# Shaping a minibinder against a Rhodococcus DUF4440 protein

The surface this binder covers combines strands, helices and flanking loops, with aromatic and aliphatic side chains scattered among charged ones. It belongs to a DUF4440 domain-containing protein from an unclassified Rhodococcus.

Target sequence: MAIEHVIGLEKALLDPATRSSQTELDRLLDPSFEEIGASGRLWTRREMIAALIDAPESEPIKSANFNGRRIADDIVHVTYETWHEDRHARRSSWWRRVDAGWTLLFHQGTPIQAVARKRSADIKTALPR

Starting 69-residue binder: NEEVEVVDDEEADEMVAALKAMLKSGSVKKNAALAKRAVRVLDHKYPFGGDVEDQIYFLVKAVRKELAQ

The two are predicted to dock like this:
């Protein structure tokens, strides 16, 4: 219901068509939206939209393991994972109810040690079975 | 241990805008020195993607592809 709807909105933000649409970003991003990037940079709503618009064609990002919790009447917390090439991240989003809809208030992705796959291939060769 | 130039967020955003313009105009090779500098700086500053930083990763990848041709 609300949780499933909010997870649907989170998935929509992964869609390249949504990420390149000013109208959709204006609809989905809370006026106070901020994101902490993997670099530690705090991105404002304006900075995020500017970075996404007119960007080159993106590749599909795999996502899975969505879990949502309604922690208040007007707050849904969503966690999930993404994979893109050898990059793996766990992501956390806070959605706020605004009138009849929901907007993304905050997002942060934390890298999961993804580069280990290349090193693990070397280590697997060296490890006993 | 190769040292990479460090820039602040505003300078990084200018580099992003410049690389986007080069791709759009097909002028990456004409501006190869600036493009090579910018992709190195941005790749160092944004080594792992968040949602927005994934777009910088894709930008760097696209510019490197043009430089390699």
């Amino acid at each position: 219901m609300a949780i499933e709807h909010v997870i649907g909105l989170e998935k929509a933000l992964l869609d390249p068509a949504t990420r390149s649409s000013q109208t959709e970003l204006d609809r989905l991003l809370d006026p106070s939206f901020e994101e902490i990037g993997a670099s530690g940079r705090l991105w404002t709503r304006r900075e995020m939209i500017a970075a996404l618009i007119d960007a080159p064609e993106s590749e599909p990002i795999k996502s899975a393991n969505f879990n949502g919790r309604r922690i208040a009447d007007d707050i849904v917390h969503v966690t999930y994972e993404t994979w893109h090439e050898d990059r793996h991240a766990r992501r956390s989003s806070w959605w706020r109810r605004v009138d009849a809809g929901w907007t993304l208030l905050f997002h942060q992705g934390t890298p999961i040690q993804a580069v280990a796959r290349k090193r693990s291939a070397d280590i697997k060769t060296a490890l006993p079975r | 241990n190769e040292e990479v130039e460090v820039v602040d967020d505003e300078e990084a955003d200018e580099m992003v805008a410049a690389l986007k313009a080069m791709l759009k105009s097909g002028s990456v090779k004409k501006n190869a020195a600036l493009a090579k500098r910018a992709v190195r700086v941005l790749d160092h500053k944004y080594p792992f993607g968040g949602d927005v930083e994934d777009q910088i990763y894709f930008l760097v990848k696209a510019v490197r592809k043009e430089l390699a041709q």

Every structure and outcome here comes from computer prediction, with nothing measured at the bench. Each step mutates the best design so far, called the reference, and is compared with it. Mutations are always in the binder.

## P47G, L59E and K61R

Binder Pro47 makes a backbone hydrogen bond to target Arg87, Leu59 rests on target Pro56, and Lys61 pairs with target Glu59 and Glu85. Are P47G, L59E and K61R predicted to undermine the reference?

Result: Yes, severely. No reliable complex emerges. A looser loop or a charge replacing a hydrophobic contact could be responsible.

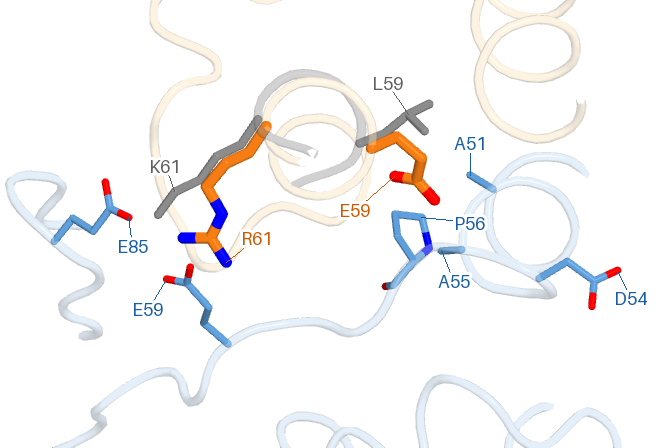
K61R and L59E laid onto the earlier pose near target Pro56, Glu59 and Glu85, with old side chains gray, new ones orange and target residues blue. These views use one predicted model apiece and draw its polar contacts as dashes; some don't hold up in repeat predictions, and the text doesn't count them.

## L23V, K45L and G50R

Binder Leu23 lies against target Pro56, while Lys45 and Gly50 only graze target Ser39 and Arg91, respectively. How do L23V, K45L and G50R alter predicted recognition?

Result: It worsens greatly, and the binder's placement becomes uncertain. Arginine near target Arg91 may be repelled, but no mutation is tested separately.

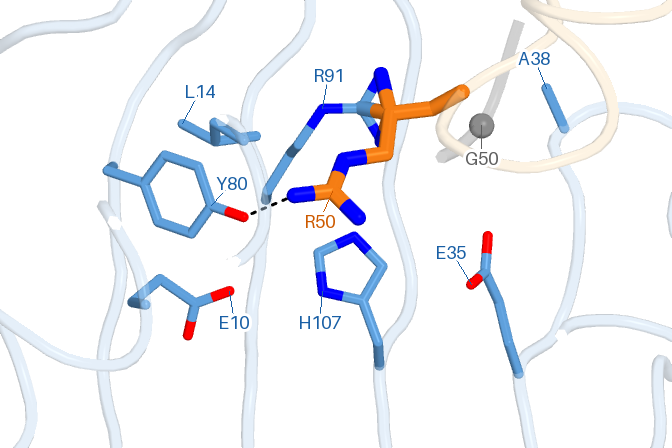
G50R with target Glu35, Tyr80, Arg91 and His107.

## P47R

The binder's loop residue Pro47 reaches target Arg87 through its backbone. What is the computed verdict on P47R?

Result: Neutral. Arginine keeps that hydrogen bond, which needs no particular side chain.

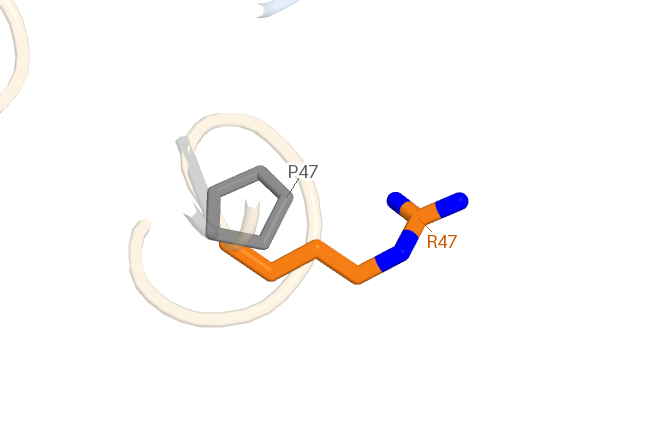
P47R, with no target residue close enough to be drawn.

## G50N

Gly50, in the same loop, sits at the edge of contact with target Arg91. After G50N, is binding expected to be more or less avid?

Result: Apparently neither. Asparagine meets target Glu35, Gly37 and Ala38 and hydrogen-bonds to the Ile36 backbone. Bonds lost by binder Lys20 and Pro47 may offset this.

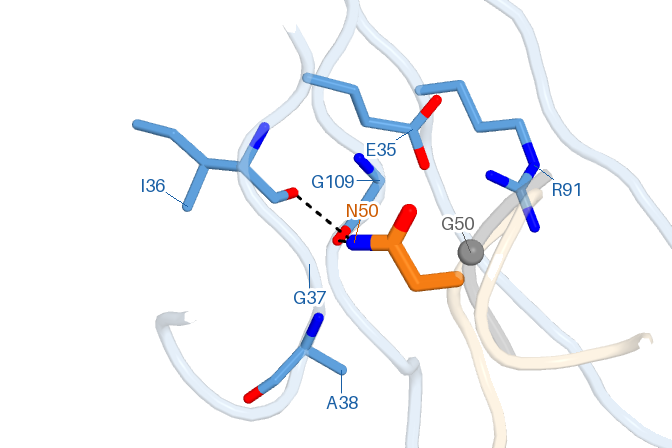
G50N beside target Glu35, Ile36, Gly37 and Ala38.

## F58T

Phe58, in the binder's third helix, covers target Ser58, Glu59 and His84. Does F58T undermine the modelled interface?

Result: Yes. Threonine only brushes the area, probably because it is too short to span the target loops as the ring does.

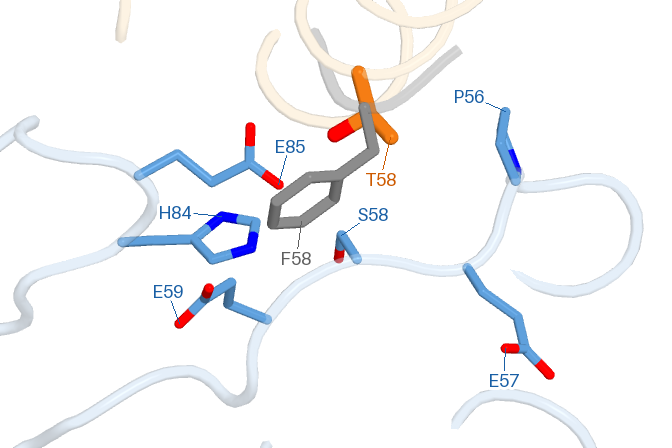
F58T among target Ser58, Glu59 and His84.

## L23K, V52K and I56F

Binder Leu23 touches target Pro56. Val52 and Ile56 share target Trp43, and Val52 also meets target Met48 and makes a backbone bond to Glu35. What do L23K, V52K and I56F do to predicted recognition?

Result: It worsens. Phe56 stays on Trp43, but Lys23 finds no stable partner. Lys52 gains a salt bridge to Glu35 while leaving Trp43 and approaching the target's positive Arg19. Charge may be a poor substitute for hydrophobic packing.

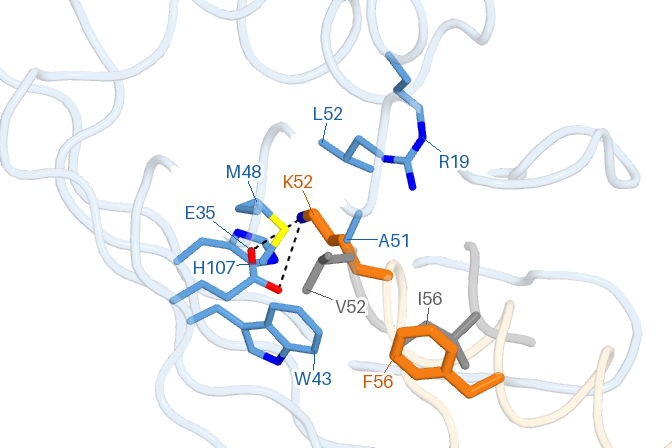
V52K and I56F near target Arg19, Glu35 and Trp43.

## I56L

Binder Ile56 leans on target Trp43. How is I56L judged in the model?

Result: Neutral. Leucine covers the same ring, suggesting that either aliphatic shape serves.

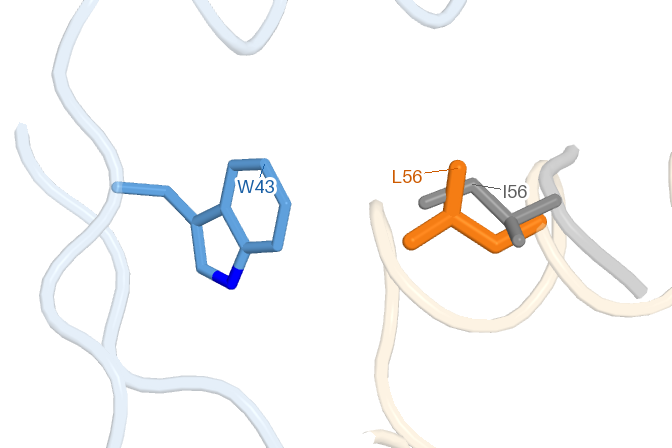
I56L next to target Trp43.

## F48Y

The binder's loop residue Phe48 rests on target Pro111. Should F48Y make binding more or less avid?

Result: More avid, the prediction suggests. Tyrosine moves against target His84, Arg87, His88 and Ala89 and hydrogen-bonds to Thr82 and Arg91. The hydroxyl may help settle the ring into this broader site. F48Y is carried forward.

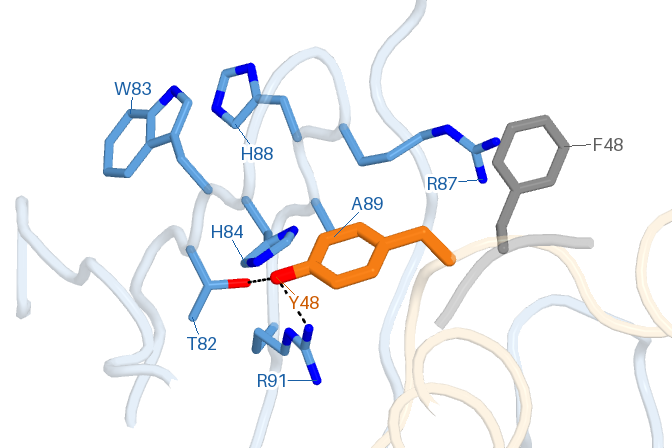
F48Y with target Thr82, His84, Arg87, His88, Ala89 and Arg91.

## Y48D, G50Y and D51Y

Binder Tyr48 occupies that site, and Gly50 makes only glancing contacts. Asp51 pairs with target Arg19 but also lies near the like-charged Glu35. Are Y48D, G50Y and D51Y expected to undermine the reference?

Result: Yes, badly. Tyr50 and Tyr51 hydrogen-bond to target Tyr80 and Glu10, respectively, but Asp48 touches only Pro111. Emptying the site beside target His84, or crowding the loop at position 50, may outweigh the gains.

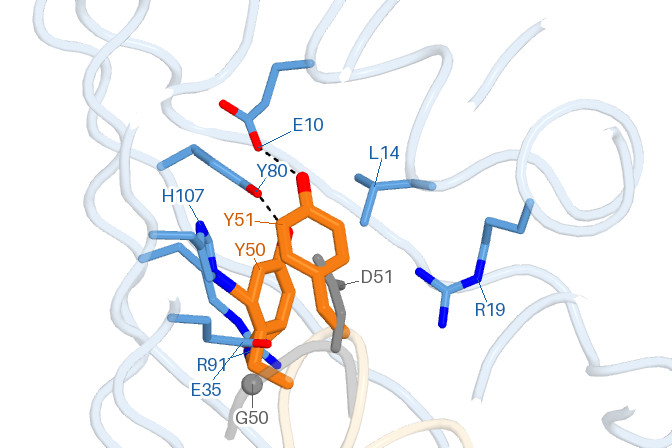
D51Y and G50Y among target Glu10, Leu14, Tyr80 and His107.

## Y48L, V52M and F58L

Binder Tyr48 and Phe58 both touch target His84, while Val52 sits against target Trp43, Met48 and Ala51. How does modelled recognition respond to Y48L, V52M and F58L?

Result: It declines. Met52 keeps valine's contacts, but both leucines leave His84, and Leu48 lacks tyrosine's hydrogen bonds. Losing the flat aromatic faces is a plausible cause.

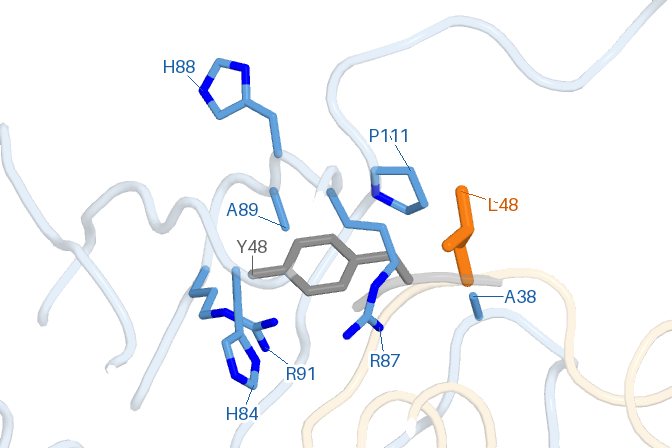
Y48L near target His84, Arg87 and Pro111.

## E53D, D54E and Y57N

Binder Glu53 hydrogen-bonds to target Ala38, Ser39 and Trp43 and presses against Gly37, Ser39 and Trp43. Binder Asp54 pairs with target Arg91, and Tyr57 contacts target His84 and Arg87. What is the predicted verdict on E53D, D54E and Y57N?

Result: Strongly detrimental. Asp53 keeps the hydrogen bonds but packs only against Gly37. Glu54 retains its salt bridge and reaches His84, which Asn57 leaves. Shorter side chains at 53 and 57 may bury too little surface.

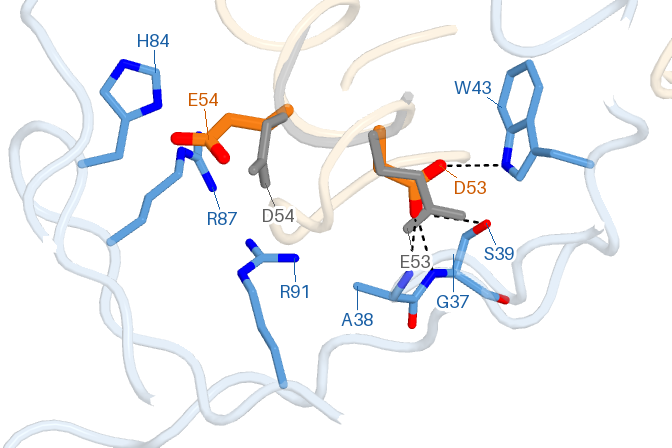
E53D and D54E with target Gly37, Ser39, Trp43, His84 and Arg91.

## V52T

Binder Val52 nestles against target Trp43, Met48 and Ala51. With V52T, does computed avidity rise or fall?

Result: It looks unchanged. Threonine keeps Trp43 and adds a hydrogen bond to target Glu35, perhaps compensating for lost contact with Met48 and Ala51.

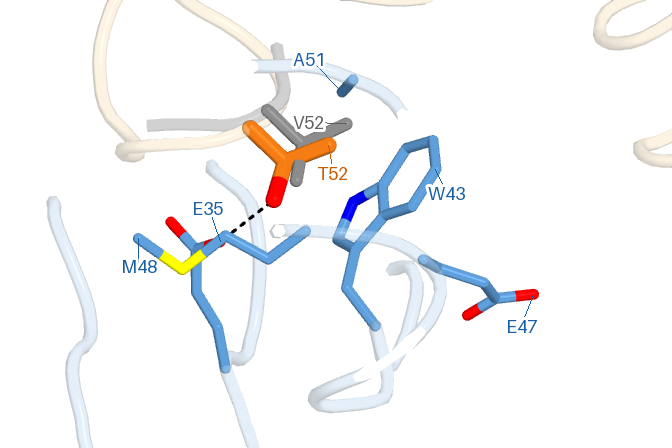
V52T beside target Glu35, Trp43 and Met48.

## D51Y

Binder Asp51 forms a salt bridge with target Arg19 while sitting close to the target's acidic Glu35. Is D51Y alone predicted to undermine the reference?

Result: No, it builds on it. Tyrosine fits against target Leu13, Leu14, Met48 and His107 and hydrogen-bonds to Glu10 and Tyr80. Filling this partly hydrophobic pocket and removing repulsion seem worth more than the salt bridge. D51Y is kept, which suggests that its companions caused the earlier setback.

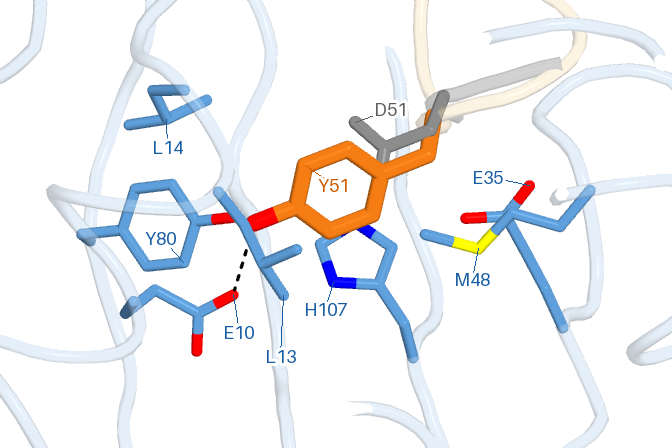
D51Y among target Glu10, Leu13, Leu14, Met48, Tyr80 and His107.

## D13E, Y48F and E53K

Binder Asp13 pairs with target Arg41, Tyr48 hydrogen-bonds to target Thr82 and Arg91, and Glu53 to target Ala38, Ser39 and Trp43. How do D13E, Y48F and E53K change predicted recognition?

Result: It deteriorates sharply, leaving no dependable binding arrangement. E53K is the likeliest suspect, since lysine cannot accept glutamate's hydrogen bonds, but it is not isolated.

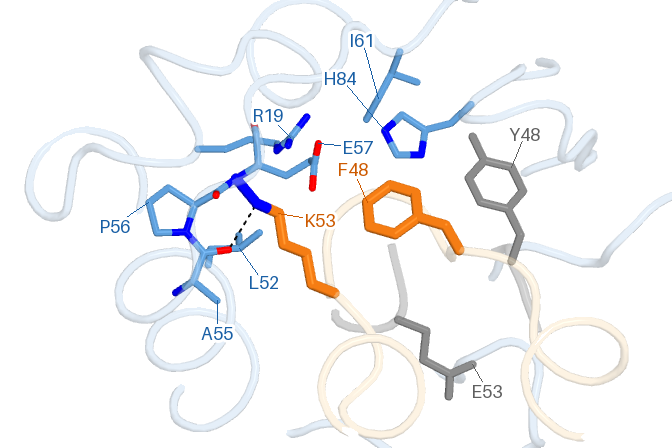
E53K and Y48F with target Arg19, Leu52, Ile61 and His84.

## K61R

Binder Lys61 bridges target Glu59 and Glu85 and touches His84. What verdict does the model give K61R?

Result: Neutral. Arginine keeps both salt bridges, so either positive side chain appears adequate.

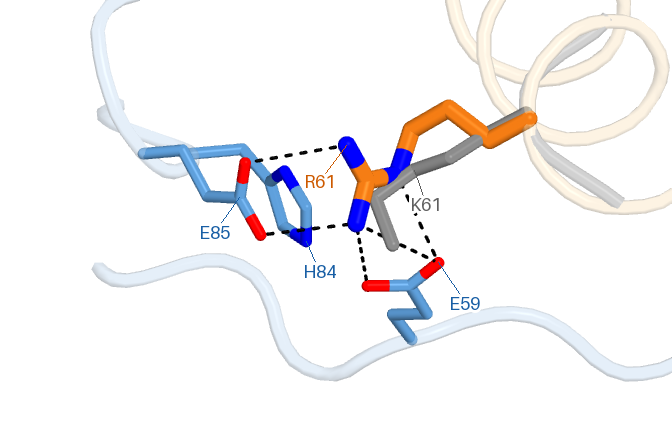
K61R with target Glu59, His84 and Glu85.

## L23F, E53Y and K61Q

Binder Leu23 meets target Pro56, Glu53 holds the target's Ala38–Ser39 loop and Trp43, and Lys61 pairs with target Glu59 and Glu85. After L23F, E53Y and K61Q, is predicted binding more or less avid?

Result: Less avid, it seems. Phe23 still touches Pro56, but Tyr53 keeps only the hydrogen bond to the Ser39 side chain, and Gln61 forms no salt bridge. Either polar loss could matter.

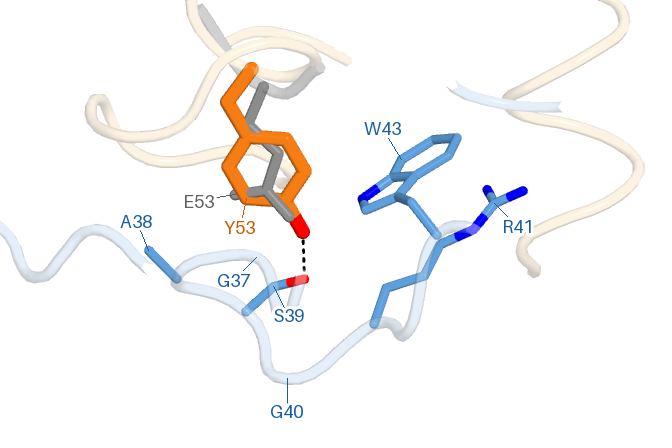
E53Y against target Gly37, Ala38, Ser39 and Trp43.

## G50V

Binder Gly50 skims target Glu35, Arg91, His107 and Gly109. Would G50V undermine the computed fit?

Result: Yes, heavily. Valine packs against Arg91 and Gly109, but binder Pro47 leaves target Ala38 and Ser39, and binder Leu23 leaves target Pro56. The loop may need a backbone shape that glycine and asparagine adopt more easily than branched valine.

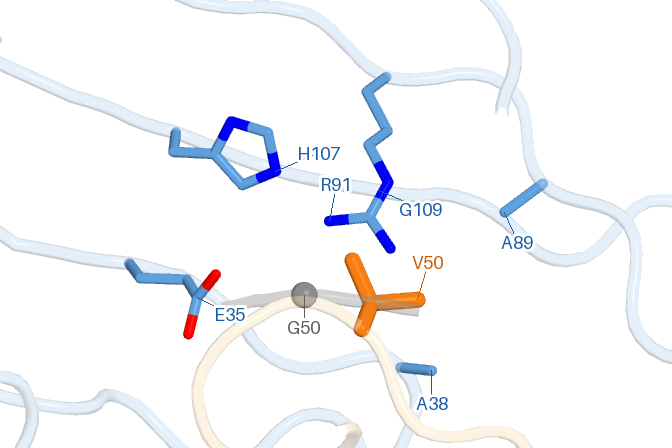
G50V near target Arg91, His107 and Gly109.

## P47E, Y48F and V52A

Binder Pro47 rests on target Ala38 and Ser39, Tyr48 hydrogen-bonds to target Thr82 and Arg91, and Val52 touches target Trp43, Met48 and Ala51. How do P47E, Y48F and V52A affect modelled recognition?

Result: It improves. Binder Glu47 forms a salt bridge with target Arg87 and touches Ala38 and Pro111. Phe48 stays in tyrosine's site, contacting target Ile61, Thr82, Trp83, His84, Arg87, His88 and Ala89, so the hydroxyl is dispensable here. Ala52 retains Trp43 and Met48. The new charge pair and a closer fit may both help, and all three mutations are carried forward without separate credit.

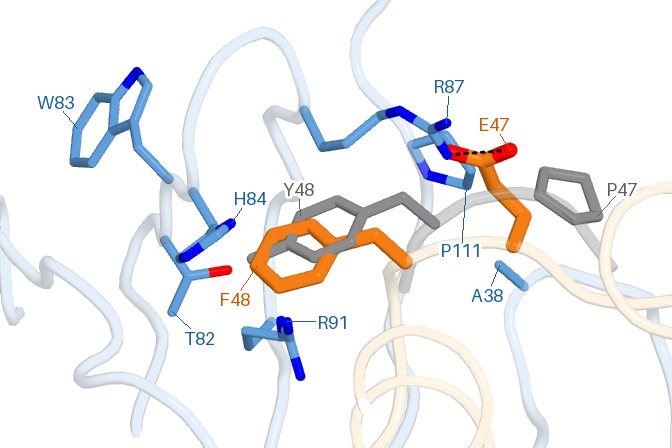
Y48F and P47E with target Thr82, Trp83, His84, Arg87 and Pro111.

## K61R on the updated reference

Binder Lys61 still pairs with target Glu59 and Glu85 and lies against His84. What is the predicted verdict on K61R in this setting?

Result: Neutral. Arginine reproduces those contacts, presumably because the charge is conserved, and lysine stays.

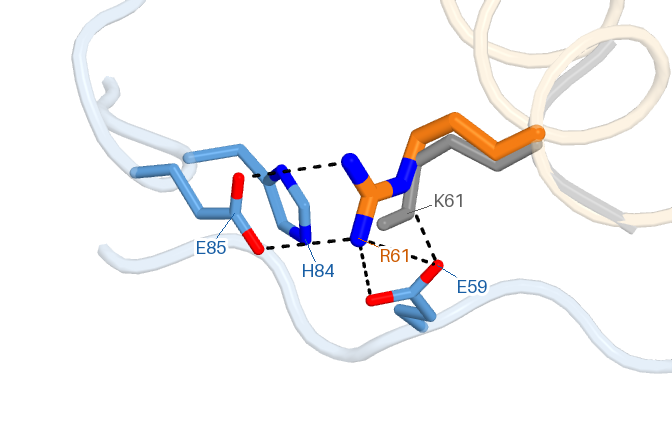
K61R beside target Glu59, His84 and Glu85.

## What does this target want from a binder?

The best design carries P47E, D51Y and V52A, with position 48 back at phenylalanine. It is predicted to bind far better than the start, with a confidently modelled interface.

Final binder: NEEVEVVDDEEADEMVAALKAMLKSGSVKKNAALAKRAVRVLDHKYEFGGYAEDQIYFLVKAVRKELAQ

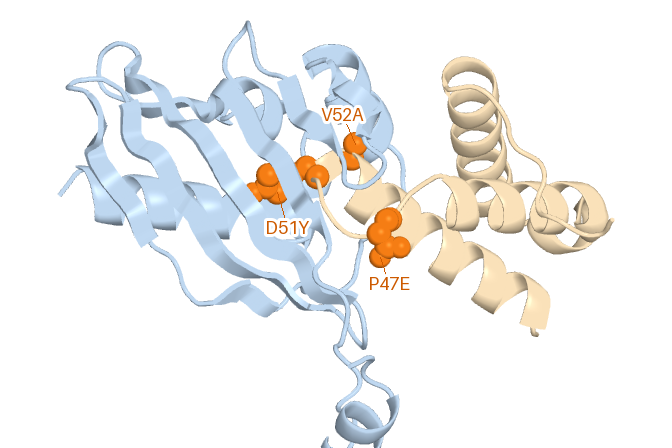
The final complex, with the target pale blue, the binder pale orange and side chains that differ from the start as orange spheres.

The predictions favor aromatic side chains on the binder's loop and third helix: tyrosine at 51 in the pocket by target Leu13, Leu14 and Tyr80, and rings at 48, 57 and 58 around target His84. Single mutations support the choices at 48, 51 and 58, while the evidence at 57 is indirect.

They also favor glutamate at 53 for the target's Ala38–Ser39 loop and Trp43, and lysine or arginine at 61 for target Glu59 and Glu85. Glutamate at 47 appears to suit target Arg87. These preferences rest largely on combined mutations. Against target Trp43, a small residue fits at 52, and isoleucine or leucine at 56. On the first helix, the best design retains Asp9 and Asp13 facing target Arg41, and Leu23 on target Pro56.

The modelled results argue against valine and probably bulkier residues at 50, long side chains at 52, replacing Glu53, and trading the aromatic rings for smaller groups.